Student: The target is a putative anti-sigma factor antagonist from Magnetospira: MDLQHSPTLRKILLGGLESGRHVVVDLGGVSLVDSSALAAFVEAYQKAQTTKKEFILGDAQAPVWRIISLARLDRVLPLYSDPKTMAERLESGLTSV

The starting antibody Fv, numbered sequentially along each chain, is: VH: QVQLQQSGPGLVKPSGTLSLTCAVSGASISDGHSWSWVRQSPGRGLEWIGGINSAGNTDYSPSLKSRVTMSVDQPKNQFSLHLTSVTAADTAVYYCARGLFYFDYWGQGTLVTVSS VL: DIQLTQSPSSLSVSVGDRVTITCRASQAIQYFLAWYQQKPGKAPKLLLYAVDKLESGVPSRFSGSGSGTDFTLTISSLQPEDFATYYCQHSTYLTFFGGGTKVEIK

The predicted pose of the binder on its target:
Amino acid sequence: MDLQHSPTLRKILLGGLESGRHVVVDLGGVSLVDSSALAAFVEAYQKAQTTKKEFILGDAQAPVWRIISLARLDRVLPLYSDPKTMAERLESGLTSV
Amino acid sequence: QVQLQQSGPGLVKPSGTLSLTCAVSGASISDGHSWSWVRQSPGRGLEWIGGINSAGNTDYSPSLKSRVTMSVDQPKNQFSLHLTSVTAADTAVYYCARGLFYFDYWGQGTLVTVSS
Amino acid sequence: DIQLTQSPSSLSVSVGDRVTITCRASQAIQYFLAWYQQKPGKAPKLLLYAVDKLESGVPSRFSGSGSGTDFTLTISSLQPEDFATYYCQHSTYLTFFGGGTKVEIK
């Protein structure tokens, strides 16, 4: 599965955050991301910070990890290995402090 | 020590095709990096032409898209630019560069003049 | 399309001066803002990425700031090797450059 030239991706991510929801993206089945997808992820992360919502990317496989690292986003984007578990904790209100 | 070395003719006739090649050393062209062509002229400054990733997917500047083709030659560790139907407005210094959002390595530049 | 407008287009300064260059975007942009230095006859050289991150080997007298539509490159104390033209750049899937700011010796 490739995430390329998807203008709806940006709309989906921002729409979720603007509607007051936390957003979790499962990258487990994704083999390629392009610059538009990475830009949308960064914009969503920054939006989540300003609206005090969580934006989480999870389960990125080696090809996607490499693209993120070469774009210098590996220490910027909130990447997790298990996005489903983190999403369940956020929905239940369980957050470690 | 990544190096980008450009080659190609510096003189092209009007209505012809501008063709440039960028040879990459010190890194593999298929290692996940993206590769771009940028040109510079006194009237327009720096202008991004397009980019190509290691999978061969391209993005082109909307103003040039109808005339631009880029490609990768993995065995030669090279990528290329073709710009068709050139006019005097295409006279510029052409650079190849590495990067997706930021260009960290650049070729030496090639002045291409479009003239009879 | 995003237009990047740099100001000033040129300035005359002395070694030791504080230099400030502005890049204004036609739409709000986030994060993907870079600055390049170019000397005559040479390719541009990446100075800053992600608004305020220094590229490896770039002196700490260079700094970046800004958000939304307004971004700034600052040279805290100009050195002789800093006379050059400076460009801002924004990229997502398309890439746009500012018009440049030429920094000249007074």

How does it sit?

Tutor: Heavy-chain F101 and light-chain Y31 and F32 cover a largely helical, nonpolar patch including target L38, A39, V42, A71 and L73. Heavy-chain D31 pairs with target R66, and heavy-chain D104 and light-chain E55 with target R72. All structures and outcomes here come from comparing computed predictions, not from measurement.

Student: Heavy-chain D31 salt-bridges target R66; light-chain Y31 touches target V42, L73 and V76. Does heavy-chain D to G at position 31, with light-chain Y to L at position 31, strengthen, weaken or preserve binding?

Tutor: Weakens, by this estimate. No reliable pose emerges. Losing either the charge pair or the ring could be responsible.

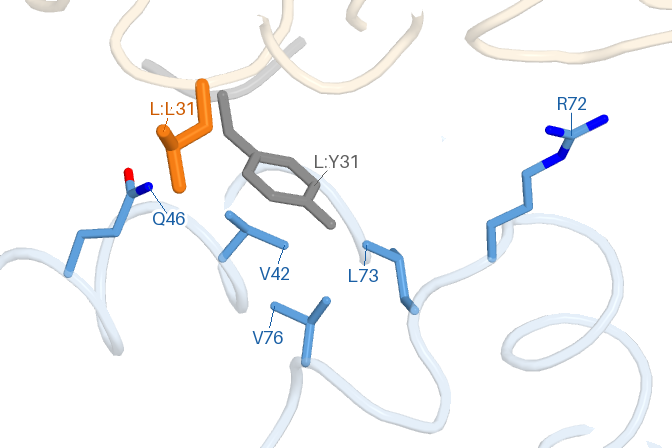
Light-chain Y to L at position 31 near target V42, L73 and V76, with old side chain gray, new orange and target blue. In every panel, a dashed line is a polar contact in that particular model; some don't hold up in repeat predictions, and the text doesn't count them.

Student: Light-chain T92 touches target A39, and its backbone hydrogen-bonds to S35. Does T to N at position 92 make the binder stickier?

Tutor: No, less sticky, as predicted. Its placement is uncertain; perhaps A39 prefers threonine's methyl group to a polar amide.

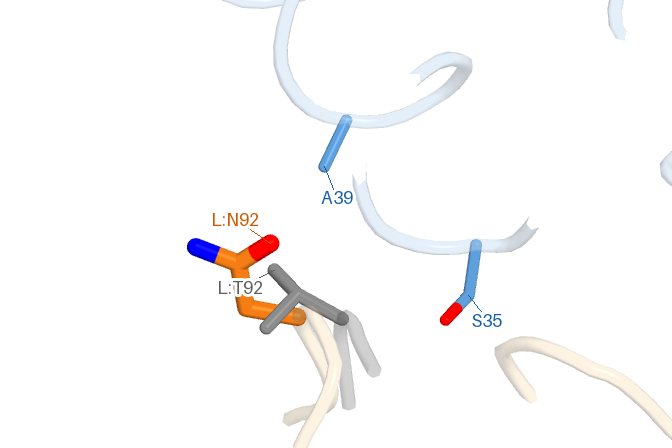
Light-chain T to N at position 92, beside target S35 and A39.

Student: Heavy-chain Y102 grazes target A71 and R72; light-chain Y93 rests on target S36. Is binding looser after Y to R at position 102 and Y to A at position 93?

Tutor: Yes, far looser in prediction, with no dependable pose. Arginine may repel target R72, and alanine may leave S36 uncovered.

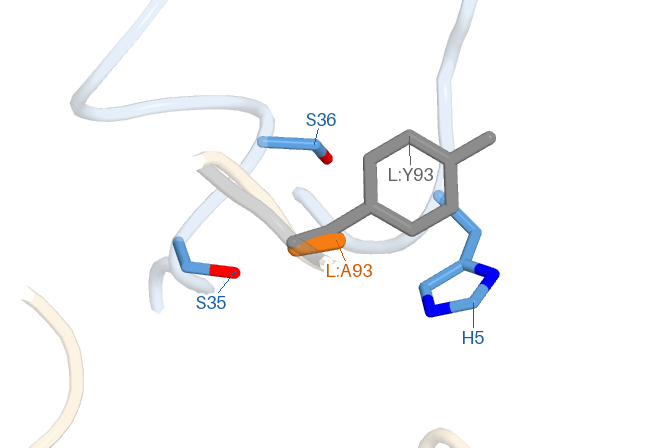
Light-chain Y to A at position 93, near target S36.

Student: Heavy-chain F101 contacts target S35, L38 and A71; light-chain Y49 contacts target R72. What is your estimate for F to P at position 101 with Y to D at position 49?

Tutor: Binding weakens greatly, by this estimate. The mutant cannot be placed confidently. Both aromatic rings go, and proline might distort its loop.

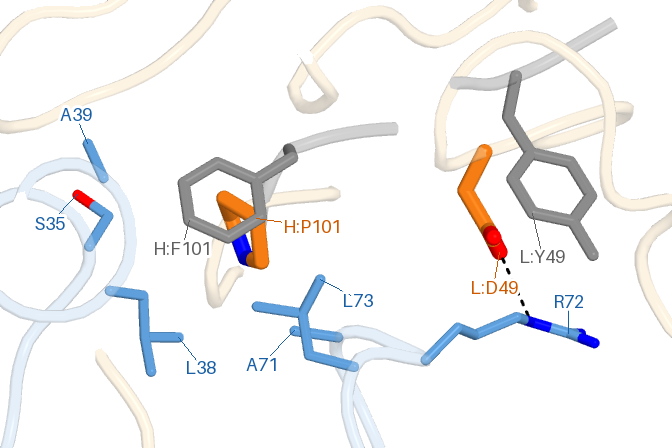
Heavy-chain F to P at position 101 and light-chain Y to D at position 49, near target L38 and R72.

Student: Heavy-chain L100 touches target S35. Does L to I at position 100 make the binder stickier?

Tutor: Yes, predicted stickier, so it becomes the incumbent. I100 meets target L70 and A71; branching nearer the backbone apparently suits this nonpolar surface.

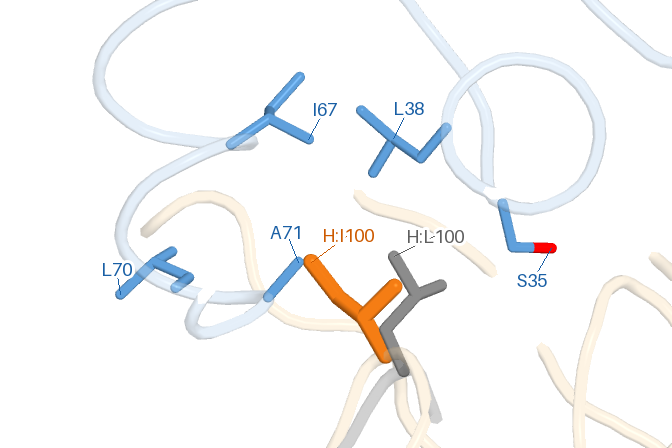
Heavy-chain L to I at position 100, near target L70 and A71.

Student: Heavy-chain G32 brushes target I67 and L70. Will the target be held less tightly after G to I at position 32?

Tutor: Yes, far less tightly, as modelled. Without a trustworthy pose, I can only suspect that the loop needs glycine's smallness or flexibility.

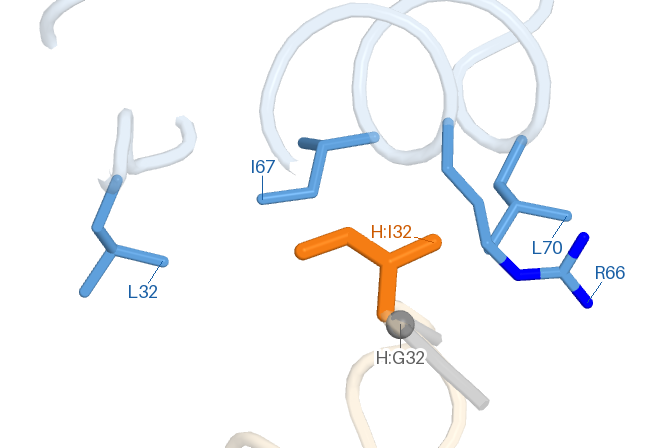
Heavy-chain G to I at position 32, near target I67 and L70.

Student: Heavy-chain H33 lies against target L70; light-chain Q30 skims target Q46. Do H to W at position 33 and Q to I at position 30 strengthen, weaken or preserve binding?

Tutor: They strengthen it, by this estimate, and both stay. W33 keeps L70, while I30 covers target V42, E43 and Q46, though heavy-chain D31 loses its backbone hydrogen bond to target R66. Added nonpolar surface from either mutation may help.

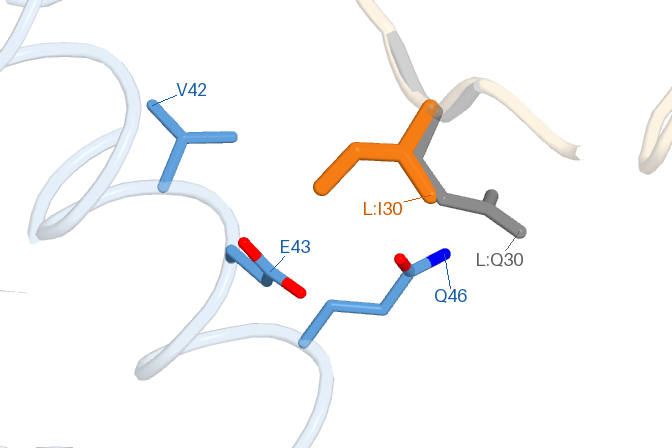
Light-chain Q to I at position 30, beside target V42, E43 and Q46.

Student: Heavy-chain N57 and D59 hydrogen-bond to target Q4 and H5, respectively. Do N to H at position 57 and D to H at position 59 make it stickier?

Tutor: Yes, stickier in prediction; both join the incumbent. H57 keeps the bond and also leans on Q4, H59 only grazes target S35, and heavy-chain I100 gains target S35 and I67. Closer packing may outweigh the lost H5 bond.

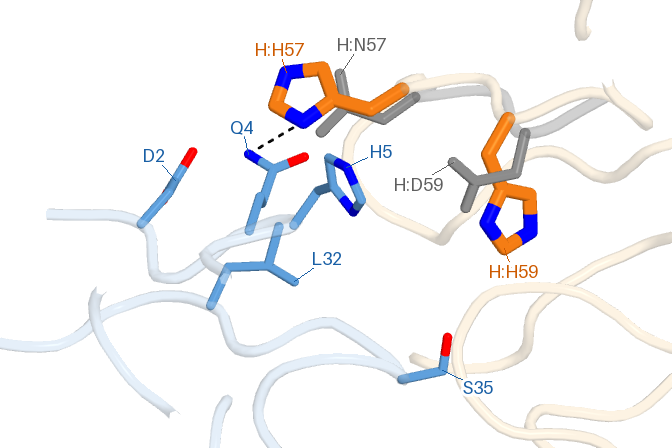
Heavy-chain N to H at position 57 and D to H at position 59, near target Q4 and H5.

Student: Light-chain I30 covers target V42, E43 and Q46; its neighbor Y31 covers target V42, L73 and V76. Is binding looser after I to L at position 30 and Y to L at position 31?

Tutor: Yes, predicted looser. L30 retains only E43, and L31 loses L73, although heavy-chain F101 picks it up. The leucines seem to fill this patch less well.

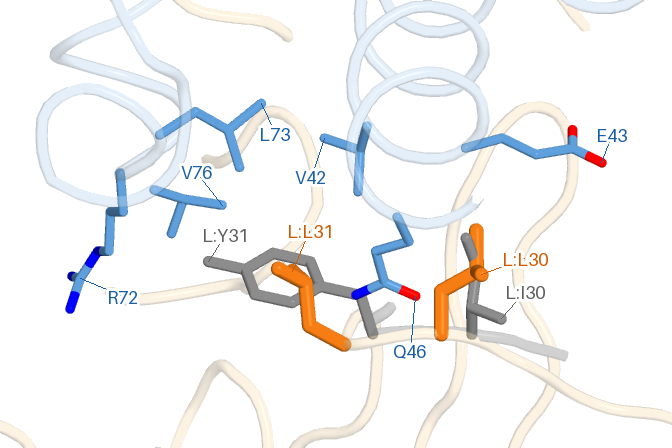
Light-chain I to L at position 30 and Y to L at position 31, near target V42 and L73.

Student: From those same light-chain contacts, what is your estimate for I to L at position 30 with Y to K at position 31?

Tutor: Binding weakens, by this estimate. L30 shifts to target Y45, Q46 and Q49, and K31 finds no lasting partner. Charged lysine probably suits the nonpolar patch poorly.

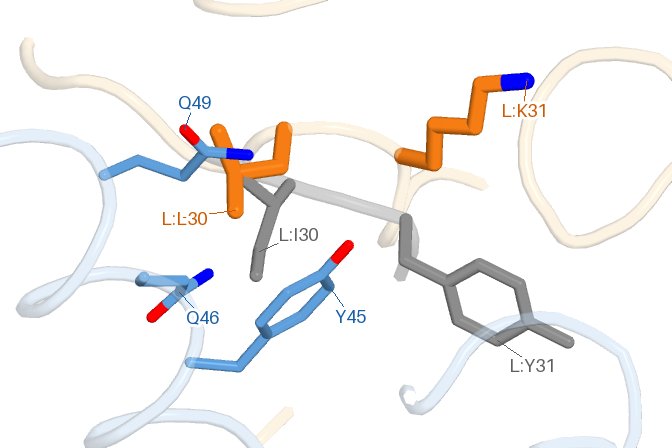
Light-chain I to L at position 30 and Y to K at position 31, with target Y45, Q46 and Q49.

Student: Light-chain Y49, in the framework, rests against target R72. Does Y to N at position 49 make it stickier?

Tutor: No, about equally sticky, as computed, so the incumbent stands. N49 scarcely reaches R72, and heavy-chain Y102 loses its packing there, suggesting those contacts contribute little.

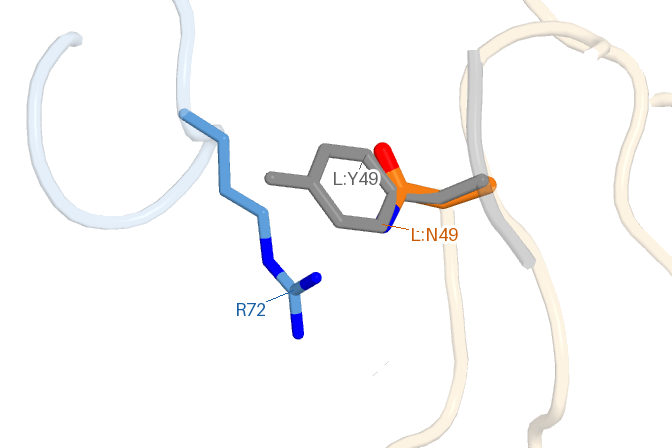
Light-chain Y to N at position 49, beside target R72.

Student: Heavy-chain I100 touches target S35, I67, L70 and A71; light-chain T92 engages target S35 and A39. Is binding looser after I to F at position 100 and T to V at position 92?

Tutor: Yes, much looser in prediction. F100 keeps the same partners, but V92 loses the backbone bond to S35, and light-chain I30 and Y31 shed contacts, despite heavy-chain gains elsewhere. Either mutation might displace the light chain.

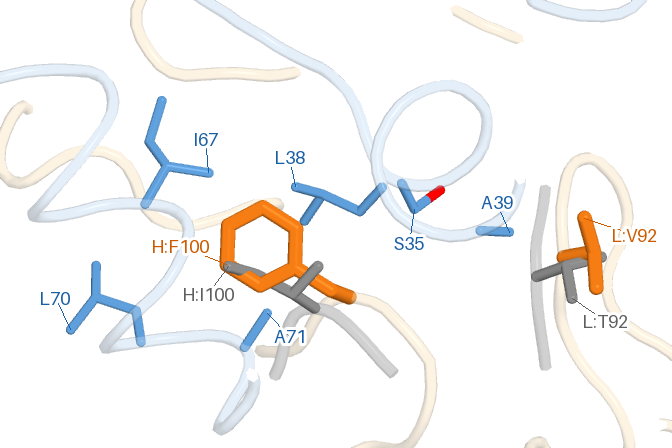
Heavy-chain I to F at position 100 and light-chain T to V at position 92, around target S35.

Student: Next to that T92, light-chain Y93 touches target H5 and S36. Do T to N at position 92 and Y to R at position 93 make it stickier?

Tutor: No, far less sticky, as modelled. N92 keeps the bond to target S35 but leaves A39, and R93 merely brushes S35 and S36. Thinner packing, here and elsewhere, is the likely cost.

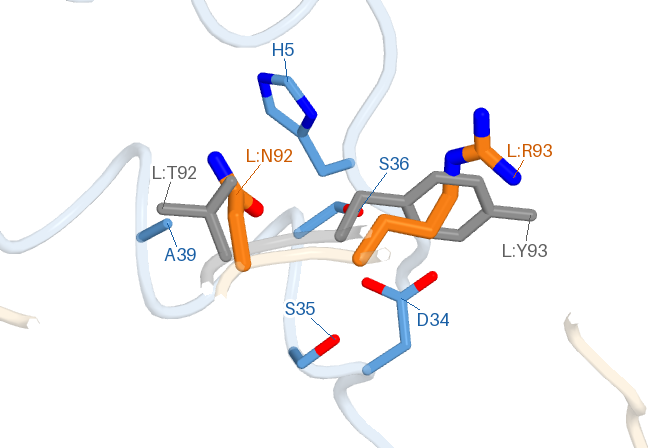
Light-chain T to N at position 92 and Y to R at position 93, near target S36 and A39.

Student: Heavy-chain D31 pairs with target R66, and light-chain Y49 meets target R72. Do D to K at position 31 and Y to R at position 49 strengthen, weaken or preserve binding?

Tutor: They weaken it sharply, by this estimate. No convincing pose forms, plausibly because both new positive charges would face arginines.

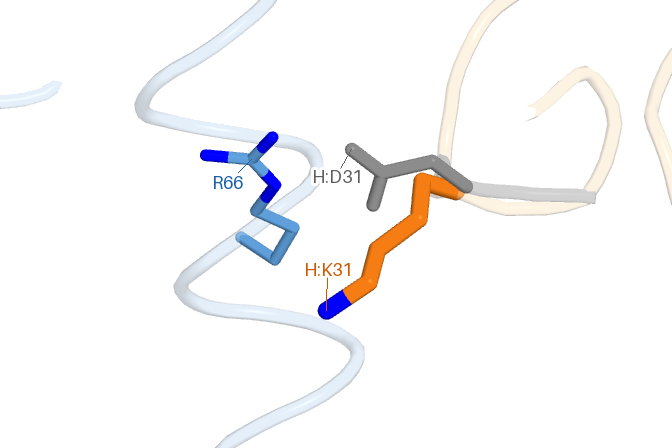
Heavy-chain D to K at position 31, beside target R66.

Student: Heavy-chain Y102 leans on target R72, and light-chain T92 meets target S35 and A39. Is the target held less tightly after Y to I at position 102 and T to E at position 92?

Tutor: Yes, far less tightly, as predicted. The pose is unresolved; burying glutamate beside A39 or removing the ring could explain it.

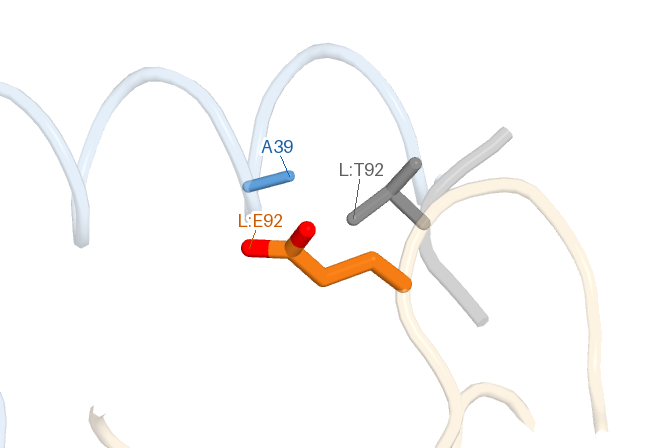
Light-chain T to E at position 92, beside target A39.

Student: Which design comes out best?

Tutor: The incumbent carrying heavy-chain W33, H57, H59 and I100 with light-chain I30. It is predicted to bind far better than the start, with moderate confidence in its interface: VH: QVQLQQSGPGLVKPSGTLSLTCAVSGASISDGWSWSWVRQSPGRGLEWIGGINSAGHTHYSPSLKSRVTMSVDQPKNQFSLHLTSVTAADTAVYYCARGIFYFDYWGQGTLVTVSS VL: DIQLTQSPSSLSVSVGDRVTITCRASQAIIYFLAWYQQKPGKAPKLLLYAVDKLESGVPSRFSGSGSGTDFTLTISSLQPEDFATYYCQHSTYLTFFGGGTKVEIK

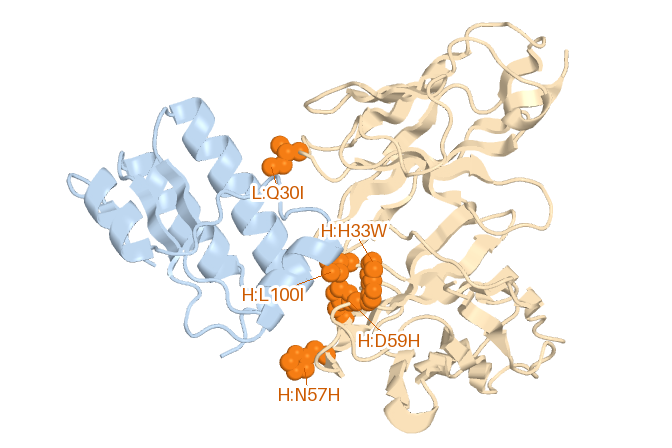
The final complex, target pale blue and binder pale orange, with changed side chains as orange spheres.

Student: What does this target want from a binder?

Tutor: The predictions favor well-fitted nonpolar side chains: heavy-chain W33, I100 and F101 around target L38, I67, L70 and A71, and light-chain I30, Y31 and F32 around target V42. They favor light-chain T92 and Y93 near target S35 and S36, hydrogen bonding from heavy-chain H57 to target Q4, and acidic heavy-chain D31 and light-chain E55 facing target R66 and R72. They disfavor enlarging heavy-chain G32 to isoleucine, replacing light-chain T92 and, judging only from paired mutations, losing central aromatic rings or putting positive charges beside those arginines.